# Editing a minibinder against a CheW-like domain-containing protein from Hahella

The surface that the binder covers combines a largely hydrophobic patch, formed by a short helix and neighbouring strands and loops, with an extended strand at the target's C-terminus. The target is a CheW-like domain-containing protein from Hahella, possibly represented here by a single domain, and the binder is a 92-residue miniprotein. All structures and effects on binding come from a computational model, and none is measured.

Target sequence: MIGEKSSLTAYYSLVVAGRTLYLPASDILYLAGKEEVLDIEHIPCIRFNGELYPVYGFREGFIPQPGLQGGDSRAALICSPESGAEPALALSCRAIYKLRANHRPRRLPDFMVGSSPIEGVLRHNTGWECYTSAHQLIEYFEKALRYELPQFQFQNVRLVS

Starting design: GKSVDLGGLSSDLQNIVFLFYQTIMGKKGKPLKLEEAREKLDELVKLMKDFKAEEKKLDDGSKELIYKFPKADFTVKFNDKDEFEELEVRVK

Computed backbone of the complex, before any changes:
Amino acid sequence: MIGEKSSLTAYYSLVVAGRTLYLPASDILYLAGKEEVLDIEHIPCIRFNGELYPVYGFREGFIPQPGLQGGDSRAALICSPESGAEPALALSCRAIYKLRANHRPRRLPDFMVGSSPIEGVLRHNTGWECYTSAHQLIEYFEKALRYELPQFQFQNVRLVS
Amino acid sequence: GKSVDLGGLSSDLQNIVFLFYQTIMGKKGKPLKLEEAREKLDELVKLMKDFKAEEKKLDDGSKELIYKFPKADFTVKFNDKDEFEELEVRVK
């Protein structure tokens, strides 16, 4: 049986805004370590191929903010590999794991897409993880900066143990 | 009902809480009423598991949609006017 070997896909798992997001490994151009995040006139940046990319992050509710977020020390340079035009996003993050999986992501229902950077869910072992792509993440980021999107502050949520 | 710190939950539970809340709040900035919330939450949950809400009607006319996941039960509570009141997450 030949087909199953060809179905493995590499992903990175990033902790962004306190949540784990999975992205295709091909959507990450560069993973900057702690020592590679530069402070240029008080603006955290990464350098890749001679260009400087200001780091942006997401605070709770996936609201874009400049700079490293929530004690993050790393950044991922994200770009669609099929985009000839750009853009790229240097995204504040921590806890980066590379893994391979033979499950394909399942896209969220249409009524959910666009309200957050999440594009779908990915089965991992016996659980489900949030998935996104460079295209969806960058599109959400640009829209969130251009428009005042609703904040998802968790109100009327109660935890019981 | 004020904001709650979700940091004590596992990452997968935090993701499910976020997806449920995003669904309940919809695109219009007002929480969905019971009927539409049930439809959309069932669609979301079917993507992850093949089951639907258990519905519970209480003596005071309030209603609950209960989604039972292995690590926690998610109960979406509505008043007697089918308006959203609370998302309860009961960790097992």
């Amino acid at each position: 049986m030949i087909g199953e070997k060809s179905s493995l896909t590499a992903y990175y798992s990033l902790v962004v805004a306190g949540r784990t997001l999975y992205l295709p490994a091909s959507d990450i151009l560069y993973l900057a370590g702690k020592e590679e995040v530069l402070d240029i006139e008080h603006i955290p940046c990464i350098r890749f191929n001679g260009e400087l990319y200001p780091v942006y992050g997401f605070r709770e509710g996936f609201i874009p903010q400049p700079g490293l977020q929530g004690g993050d020390s790393r950044a991922a340079l994200i770009c669609s590999p099929e985009s000839g035009a750009e853009p790229a996003l240097a995204l504040s993050c921590r806890a980066i794991y590379k893994l391979r999986a033979n499950h394909r992501p399942r896209r969220l229902p249409d009524f959910m897409v666009g309200s957050s950077p999440i594009e779908g869910v990915l089965r991992h072992n016996t659980g489900w993880e949030c998935y996104t792509s460079a295209h969806q993440l960058i599109e959400y980021f640009e829209k969130a900066l251009r428009y005042e999107l609703p904040q998802f502050q968790f109100q009327n949520v109660r935890l019981v143990s | 009902g004020k904001s709650v710190d979700l940091g004590g939950l596992s990452s997968d539970l935090q993701n499910i809480v976020f997806l449920f809340y995003q669904t309940i709040m919809g695109k219009k900035g007002k929480p969905l009423k019971l009927e539409e919330a049930r439809e959309k939450l069932d669609e979301l949950v079917k993507l992850m598991k093949d089951f639907k809400a258990e519905e519970k009607k209480l003596d005071d006319g309030s209603k609950e949609l209960i989604y039972k996941f292995p690590k926690a039960d998610f109960t979406v509570k509505f008043n007697d006017k089918d308006e959203f009141e609370e998302l309860e997450v009961r960790v097992k």

Binder helix 1 lies across the target's F62, M112, I118, F152 and F154, while helix 2 meets target residues R106 to M112, V121 and W128. Binder strand 4 pairs with the target's N156 to V160. Each step edits the best design so far, called the incumbent, and is compared with it.

## Step 1: L6M, L87I and V91L

Against the target, L6M, L87I and V91L make for an essentially unchanged binder in the prediction. In the binder's N-terminal loop, M6 keeps target F154 but loses L159. On strand 4, I87 gives up packing on target V157, while L91 reaches target L159 and S161. The backbone hydrogen bonds between the strands persist, and the packing changes may simply cancel. The edits are not kept.

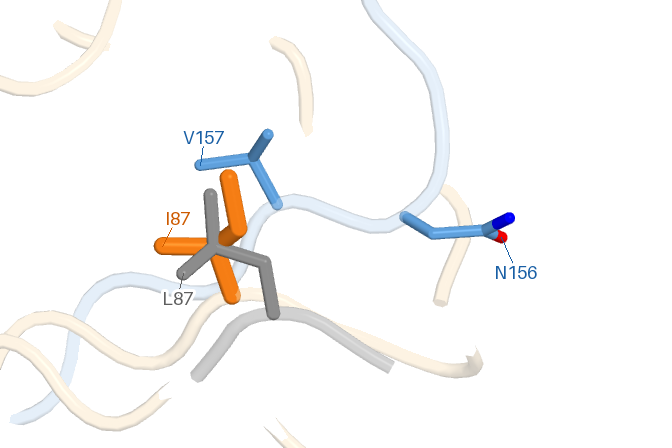
L87I beside target N156 and V157, with the old side chain gray, the new one orange and target residues blue. These views use one predicted model apiece and draw its polar contacts as dashes; the text counts only contacts that most of the models share.

## Step 2: L6Y and L19R

After L6Y and L19R, the binder is predicted to show a large loss in affinity, with no reliable placement on the target. Binder L6 rests on target F154 and L159, and L19 in helix 1 sits against target L108, M112 and I118. Burying a charge among those nonpolar residues is a plausible cause, although the bulkier tyrosine may contribute. Both edits are discarded.

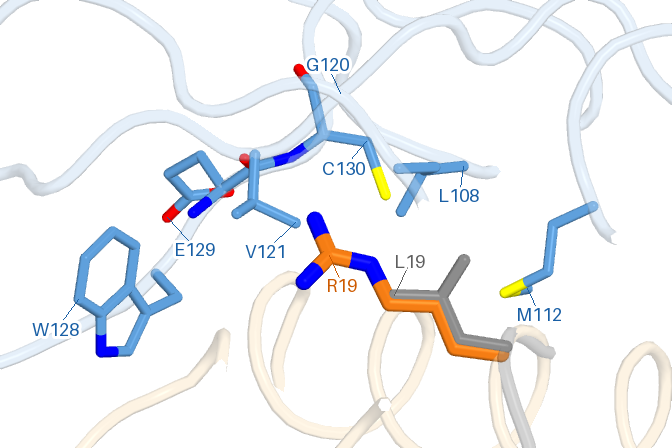
L19R overlaid on the incumbent's pose, near target L108, M112, V121 and W128.

## Step 3: E43N

Per the model, binding after E43N moves sharply downward, and the position of the binder becomes uncertain. E43 in binder helix 2 packs on target P109. Asparagine is shorter, uncharged and less favourable in a helix, but that modest contact does not explain so large an effect. E43 stays.

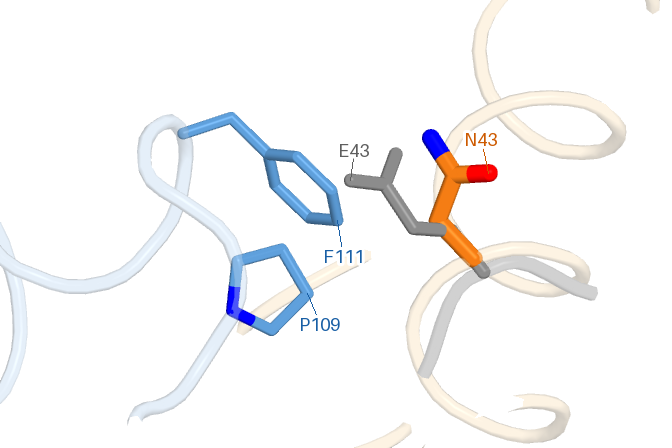
E43N with target P109 and F111.

## Step 4: L47W, F84L and E86G

The expected effect of L47W, F84L and E86G is that binding gets much weaker, and the model settles on no dependable complex. In the incumbent, L47 of helix 2 fits against target R106, L108 and V121, loop residue F84 contacts target N156, and E86 of strand 4 forms a salt bridge with target R158. Tryptophan may crowd its site, while glycine removes the salt bridge and may loosen the strand. These effects cannot be separated, and the set is dropped.

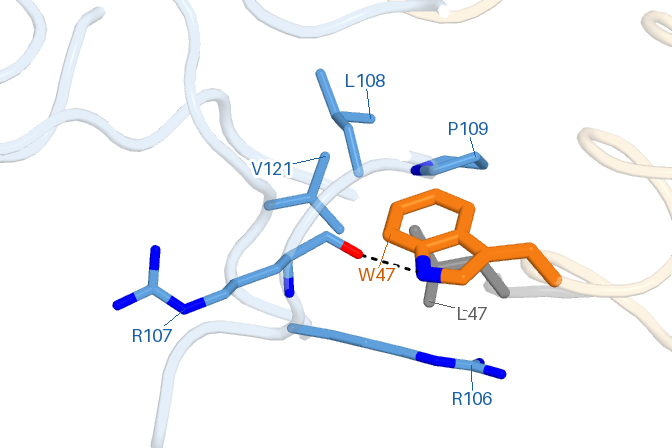
L47W with target R106, L108 and V121.

## Step 5: S11P, N15A and F18M

Introduced into helix 1, S11P, N15A and F18M give a predicted affinity that is severely compromised, with no well-defined binding mode. Binder S11 only grazes the target, but N15 hydrogen-bonds to target E129, and F18 nestles among target R19, F62, S116, I118, F152 and F154. Losing the amide, losing the ring or constraining the helix with proline could each matter. None is retained.

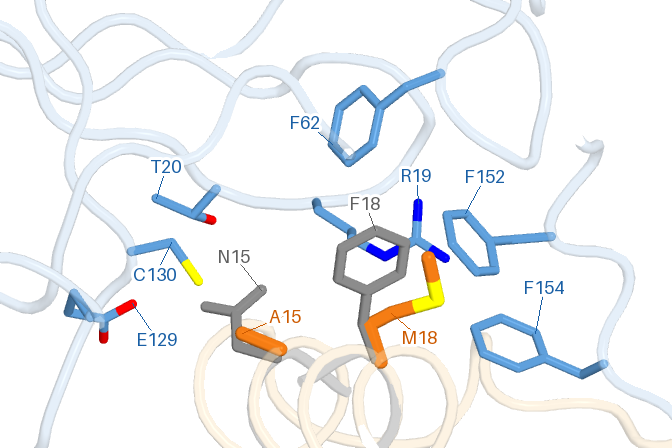
F18M and N15A overlaid on the incumbent's pose, near target F62, E129, F152 and F154.

## Step 6: M48N

Against the target, M48N makes for a far worse binder in the model, one that cannot be placed with confidence. M48 in binder helix 2 packs on target W128 and also makes a backbone hydrogen bond to it. A short polar side chain probably covers the indole ring poorly. The incumbent stands.

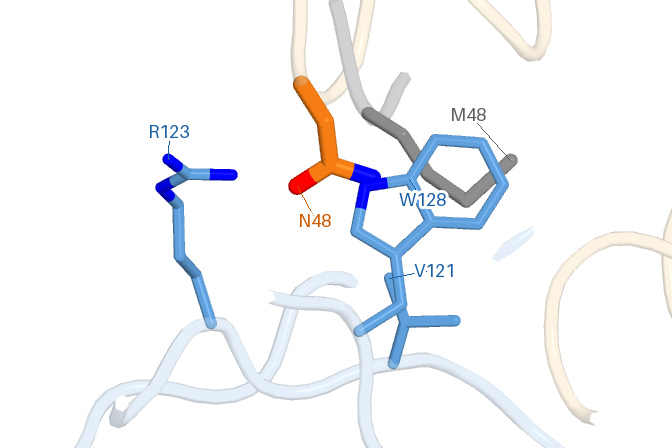
M48N with target V121, R123 and W128.

## Step 7: S3E and F18M

After S3E and F18M, the binder shows a steep computed loss in affinity and no trustworthy pose. Binder loop residue S3 scarcely reaches target F154, whereas F18 is surrounded by target side chains. F18M recurs from step 5, which suggests, without isolating the edit, that flexible methionine cannot replace the ring among target F62, F152 and F154. Neither edit is kept.

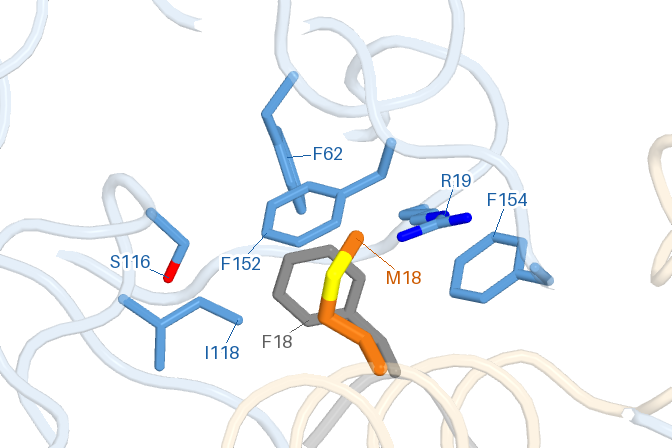
F18M with target F62, I118, F152 and F154.

## Step 8: M48F and F84W

Per the model, binding after M48F and F84W moves upward. Binder F48 still packs on target W128, though without the backbone hydrogen bond, and W84 still packs on target N156. Binder Q22 loses its hydrogen bond to target M112 and its packing on F152. Larger aromatic faces may cover their partners better, consistent with the result for asparagine at 48, but neither edit can be credited alone. Both enter the new incumbent.

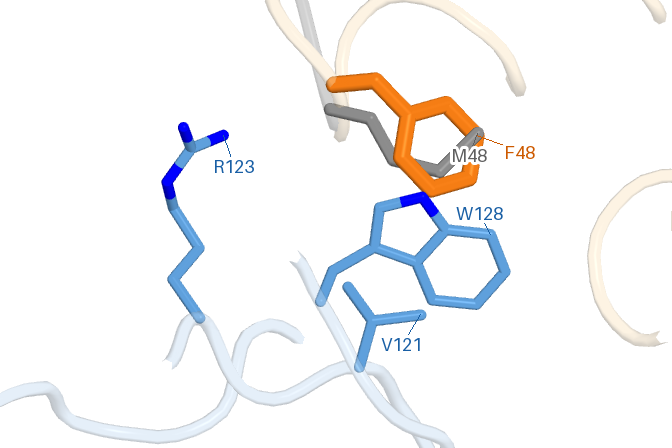
M48F with target V121, R123 and W128.

## Step 9: Q22K

The likely effect of Q22K, as modelled, is that binding gets stronger. In the incumbent, Q22 of helix 1 hydrogen-bonds to the backbone of target S115, and K22 packs against that residue instead. Lysine's long chain may suit this loop, although the exchange of contacts does not clearly explain the gain. K22 is carried forward.

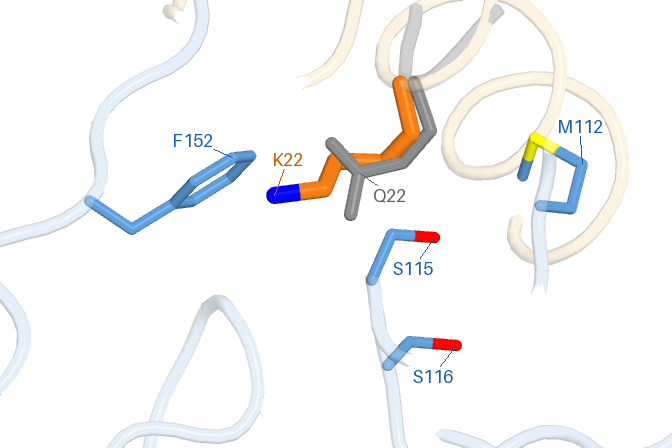
Q22K with target M112, S115, S116 and F152.

## Step 10: F18Y and L87E

Introduced into the binder, F18Y and L87E give a predicted affinity that is compromised. Y18 gains target P117 but loses R19 and F152, possibly because its hydroxyl shifts the ring. E87 keeps the strand pairing but loses packing on target V157 and places a charge near that nonpolar residue. The same packing disappears in step 1 without net cost, so its loss alone may not be the cause. Both edits are set aside.

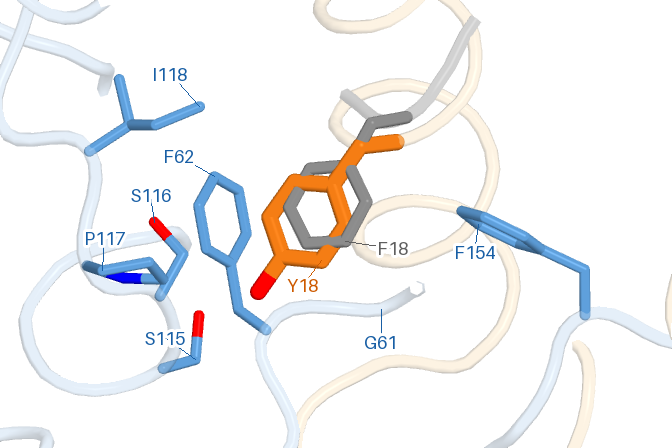
F18Y with target F62, P117, I118 and F154.

## Step 11: V17I

Against the target, V17I makes for a binder that is computed to be about the same. Valine and isoleucine both pack on target F154 from helix 1, and the extra carbon finds no new partner. V17 remains.

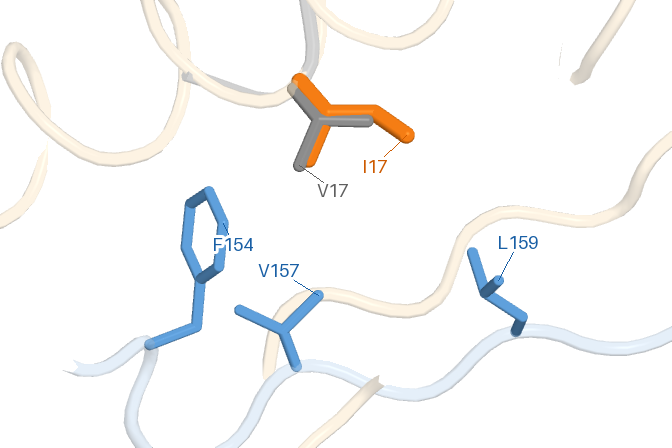
V17I with target F154, V157 and L159.

## Step 12: D12S

After D12S, the binder is expected to show a large loss in affinity. D12 in helix 1 packs on target W128, whereas serine makes no stable contact, and binder F18 also loses target R19. The position appears to need more reach than serine offers, or a negative charge. The edit is rejected.

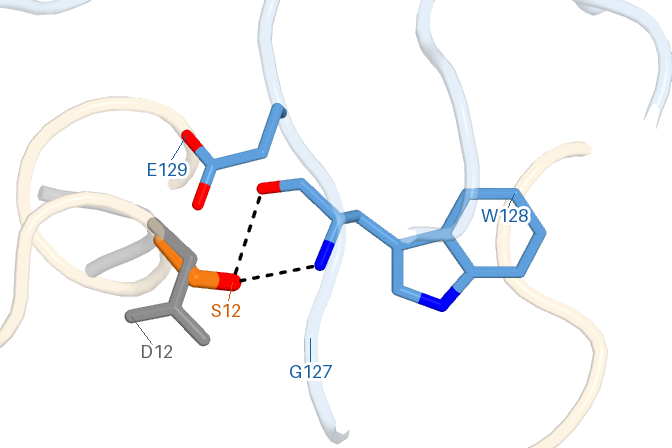
D12S with target G127, W128 and E129.

## Step 13: G8K, D12E and T23V

Per the model, binding after G8K, D12E and T23V moves upward. Binder loop position 8 has no lasting target contact before or after. E12 keeps target W128, adds G127 and hydrogen-bonds to the W128 backbone, in line with a preference for reach. In helix 1, V23 swaps a hydroxyl for a methyl group and adds target M112 to its contact with F111. Binder L19 also gains packing on target M112 and I118, and K22 hydrogen-bonds to the target S115 backbone. The gain belongs to the set, which joins the incumbent.

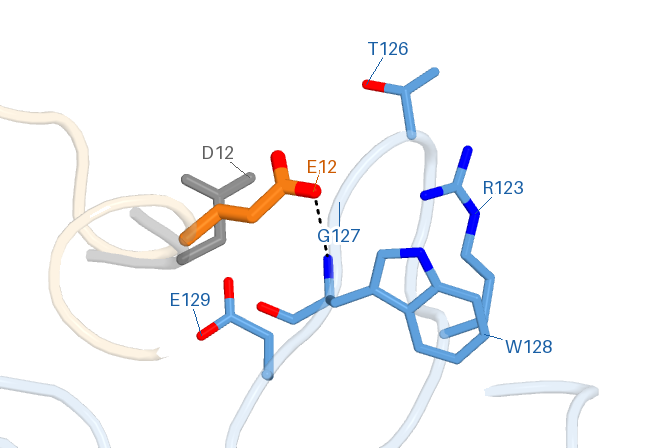
D12E with target G127, W128 and E129.

## Step 14: L19V, K22R and L44H

The predicted effect of L19V, K22R and L44H is that binding gets far weaker, leaving no credible pose. Valine may underfill the site that binder L19 occupies against target L108, M112 and I118. Arginine may fit target S115 less well than lysine does. In helix 2, L44 only brushes the target, but histidine brings polarity close to the same nonpolar patch. The cause is unresolved, and all are dropped.

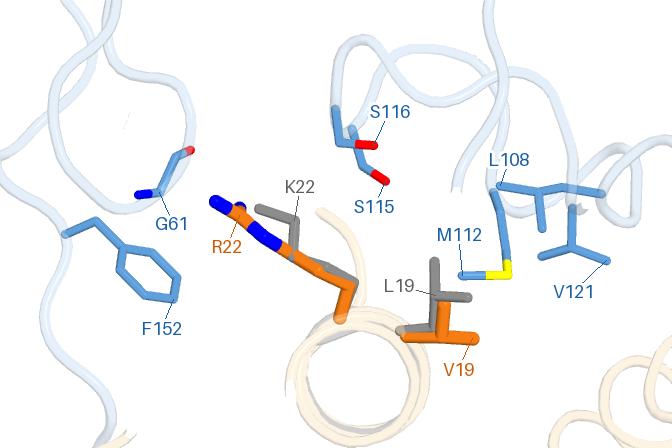
L19V and K22R overlaid on the incumbent's pose, near target L108, M112 and S115.

## Step 15: L9V and E43N

Introduced into the binder, L9V and E43N give a modelled affinity that is heavily compromised, and the binder shifts on the target. Loop residue V9 still packs on target L159, but N43 leaves target P109 and F111 and only skims target E41. Binder E12 ends up near the like charges of target E51 and E86. Since E43N alone has a similarly large effect in step 3, it is the likelier cause. Neither edit is retained.

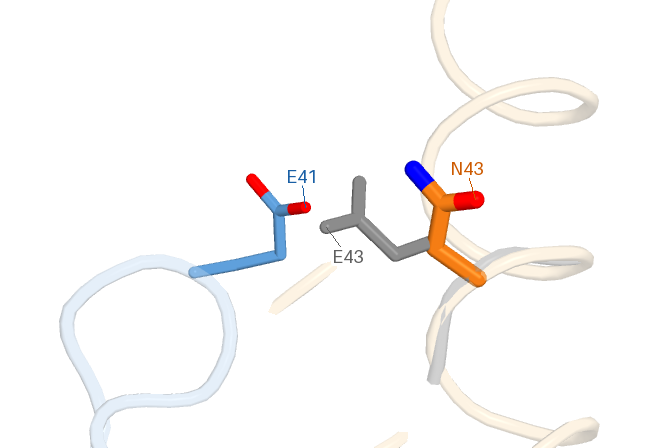
E43N near target E41, with the earlier binder overlaid on the variant's pose.

## Step 16: L19A

Against the target, L19A makes for a much worse predicted binder, with no reliable placement. Alanine is probably too small to reach target L108, M112 and I118. This edit isolates binder position 19 and, together with the arginine and valine variants, suggests a need for a nonpolar side chain of leucine's size. L19 stays.

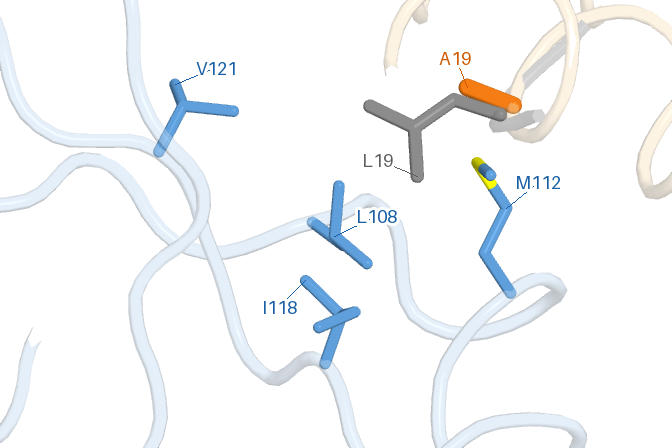
L19A with target L108, M112, I118 and V121.

## Step 17: D59E and V89I

After D59E and V89I, the binder shows approximate parity with the incumbent in predicted affinity. Binder loop position 59 has no steady target contact with either residue. I89 preserves valine's backbone bonds to target R158 and V160 and its packing on L159. Binder V4 and L6 lose target L159, and binder Y21 loses packing on target Q155, at no evident net cost. The edits are not adopted.

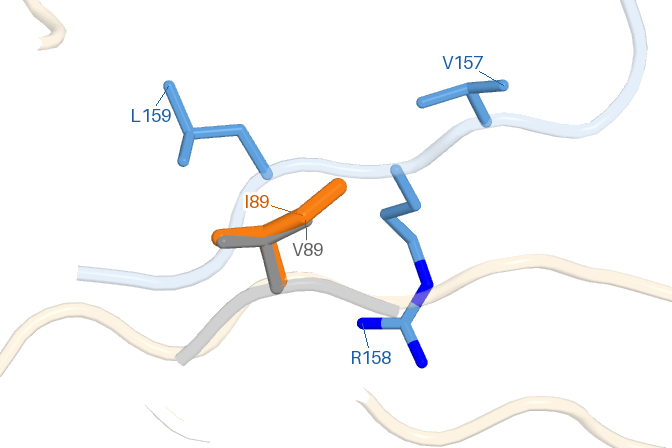
V89I with target V157, R158 and L159.

## The final design and what the target favors

The best design is the incumbent from step 13, which carries G8K, D12E, Q22K, T23V, M48F and F84W. It is predicted to bind far better than the starting design, with a confidently modelled interface.

Final design: GKSVDLGKLSSELQNIVFLFYKVIMGKKGKPLKLEEAREKLDELVKLFKDFKAEEKKLDDGSKELIYKFPKADFTVKFNDKDEWEELEVRVK

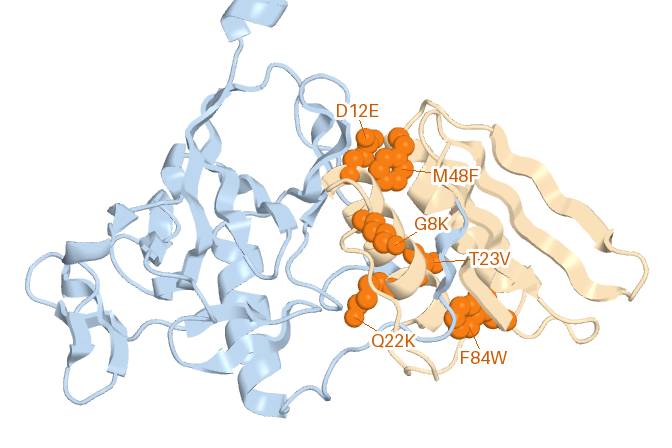
The final complex, with the target pale blue, the binder pale orange and side chains that differ from the start as orange spheres.

The predictions favor a closely fitted nonpolar centre on binder helix 1: leucine at 19 against target L108, M112 and I118, and, on evidence from combined edits, phenylalanine at 18 among the target's aromatic rings. Around this centre they favor an acidic residue at 12 reaching target W128, lysine at 22 beside target S115 and glutamate at 43 over target P109 and F111. Binder position 48 appears to need a large hydrophobic side chain against target W128. V23 and W84 are supported only as members of sets.

Binder strand 4 pairs with target N156 to V160 through its backbone, with binder E86 and E88 forming salt bridges to target R158. Conservative hydrophobic swaps on this strand and at binder position 17 appear tolerated but bring no predicted gain. The predictions argue against shrinking L19, serine at 12 and asparagine at 43 or 48, and, less directly, against a charge at 19 or replacing F18.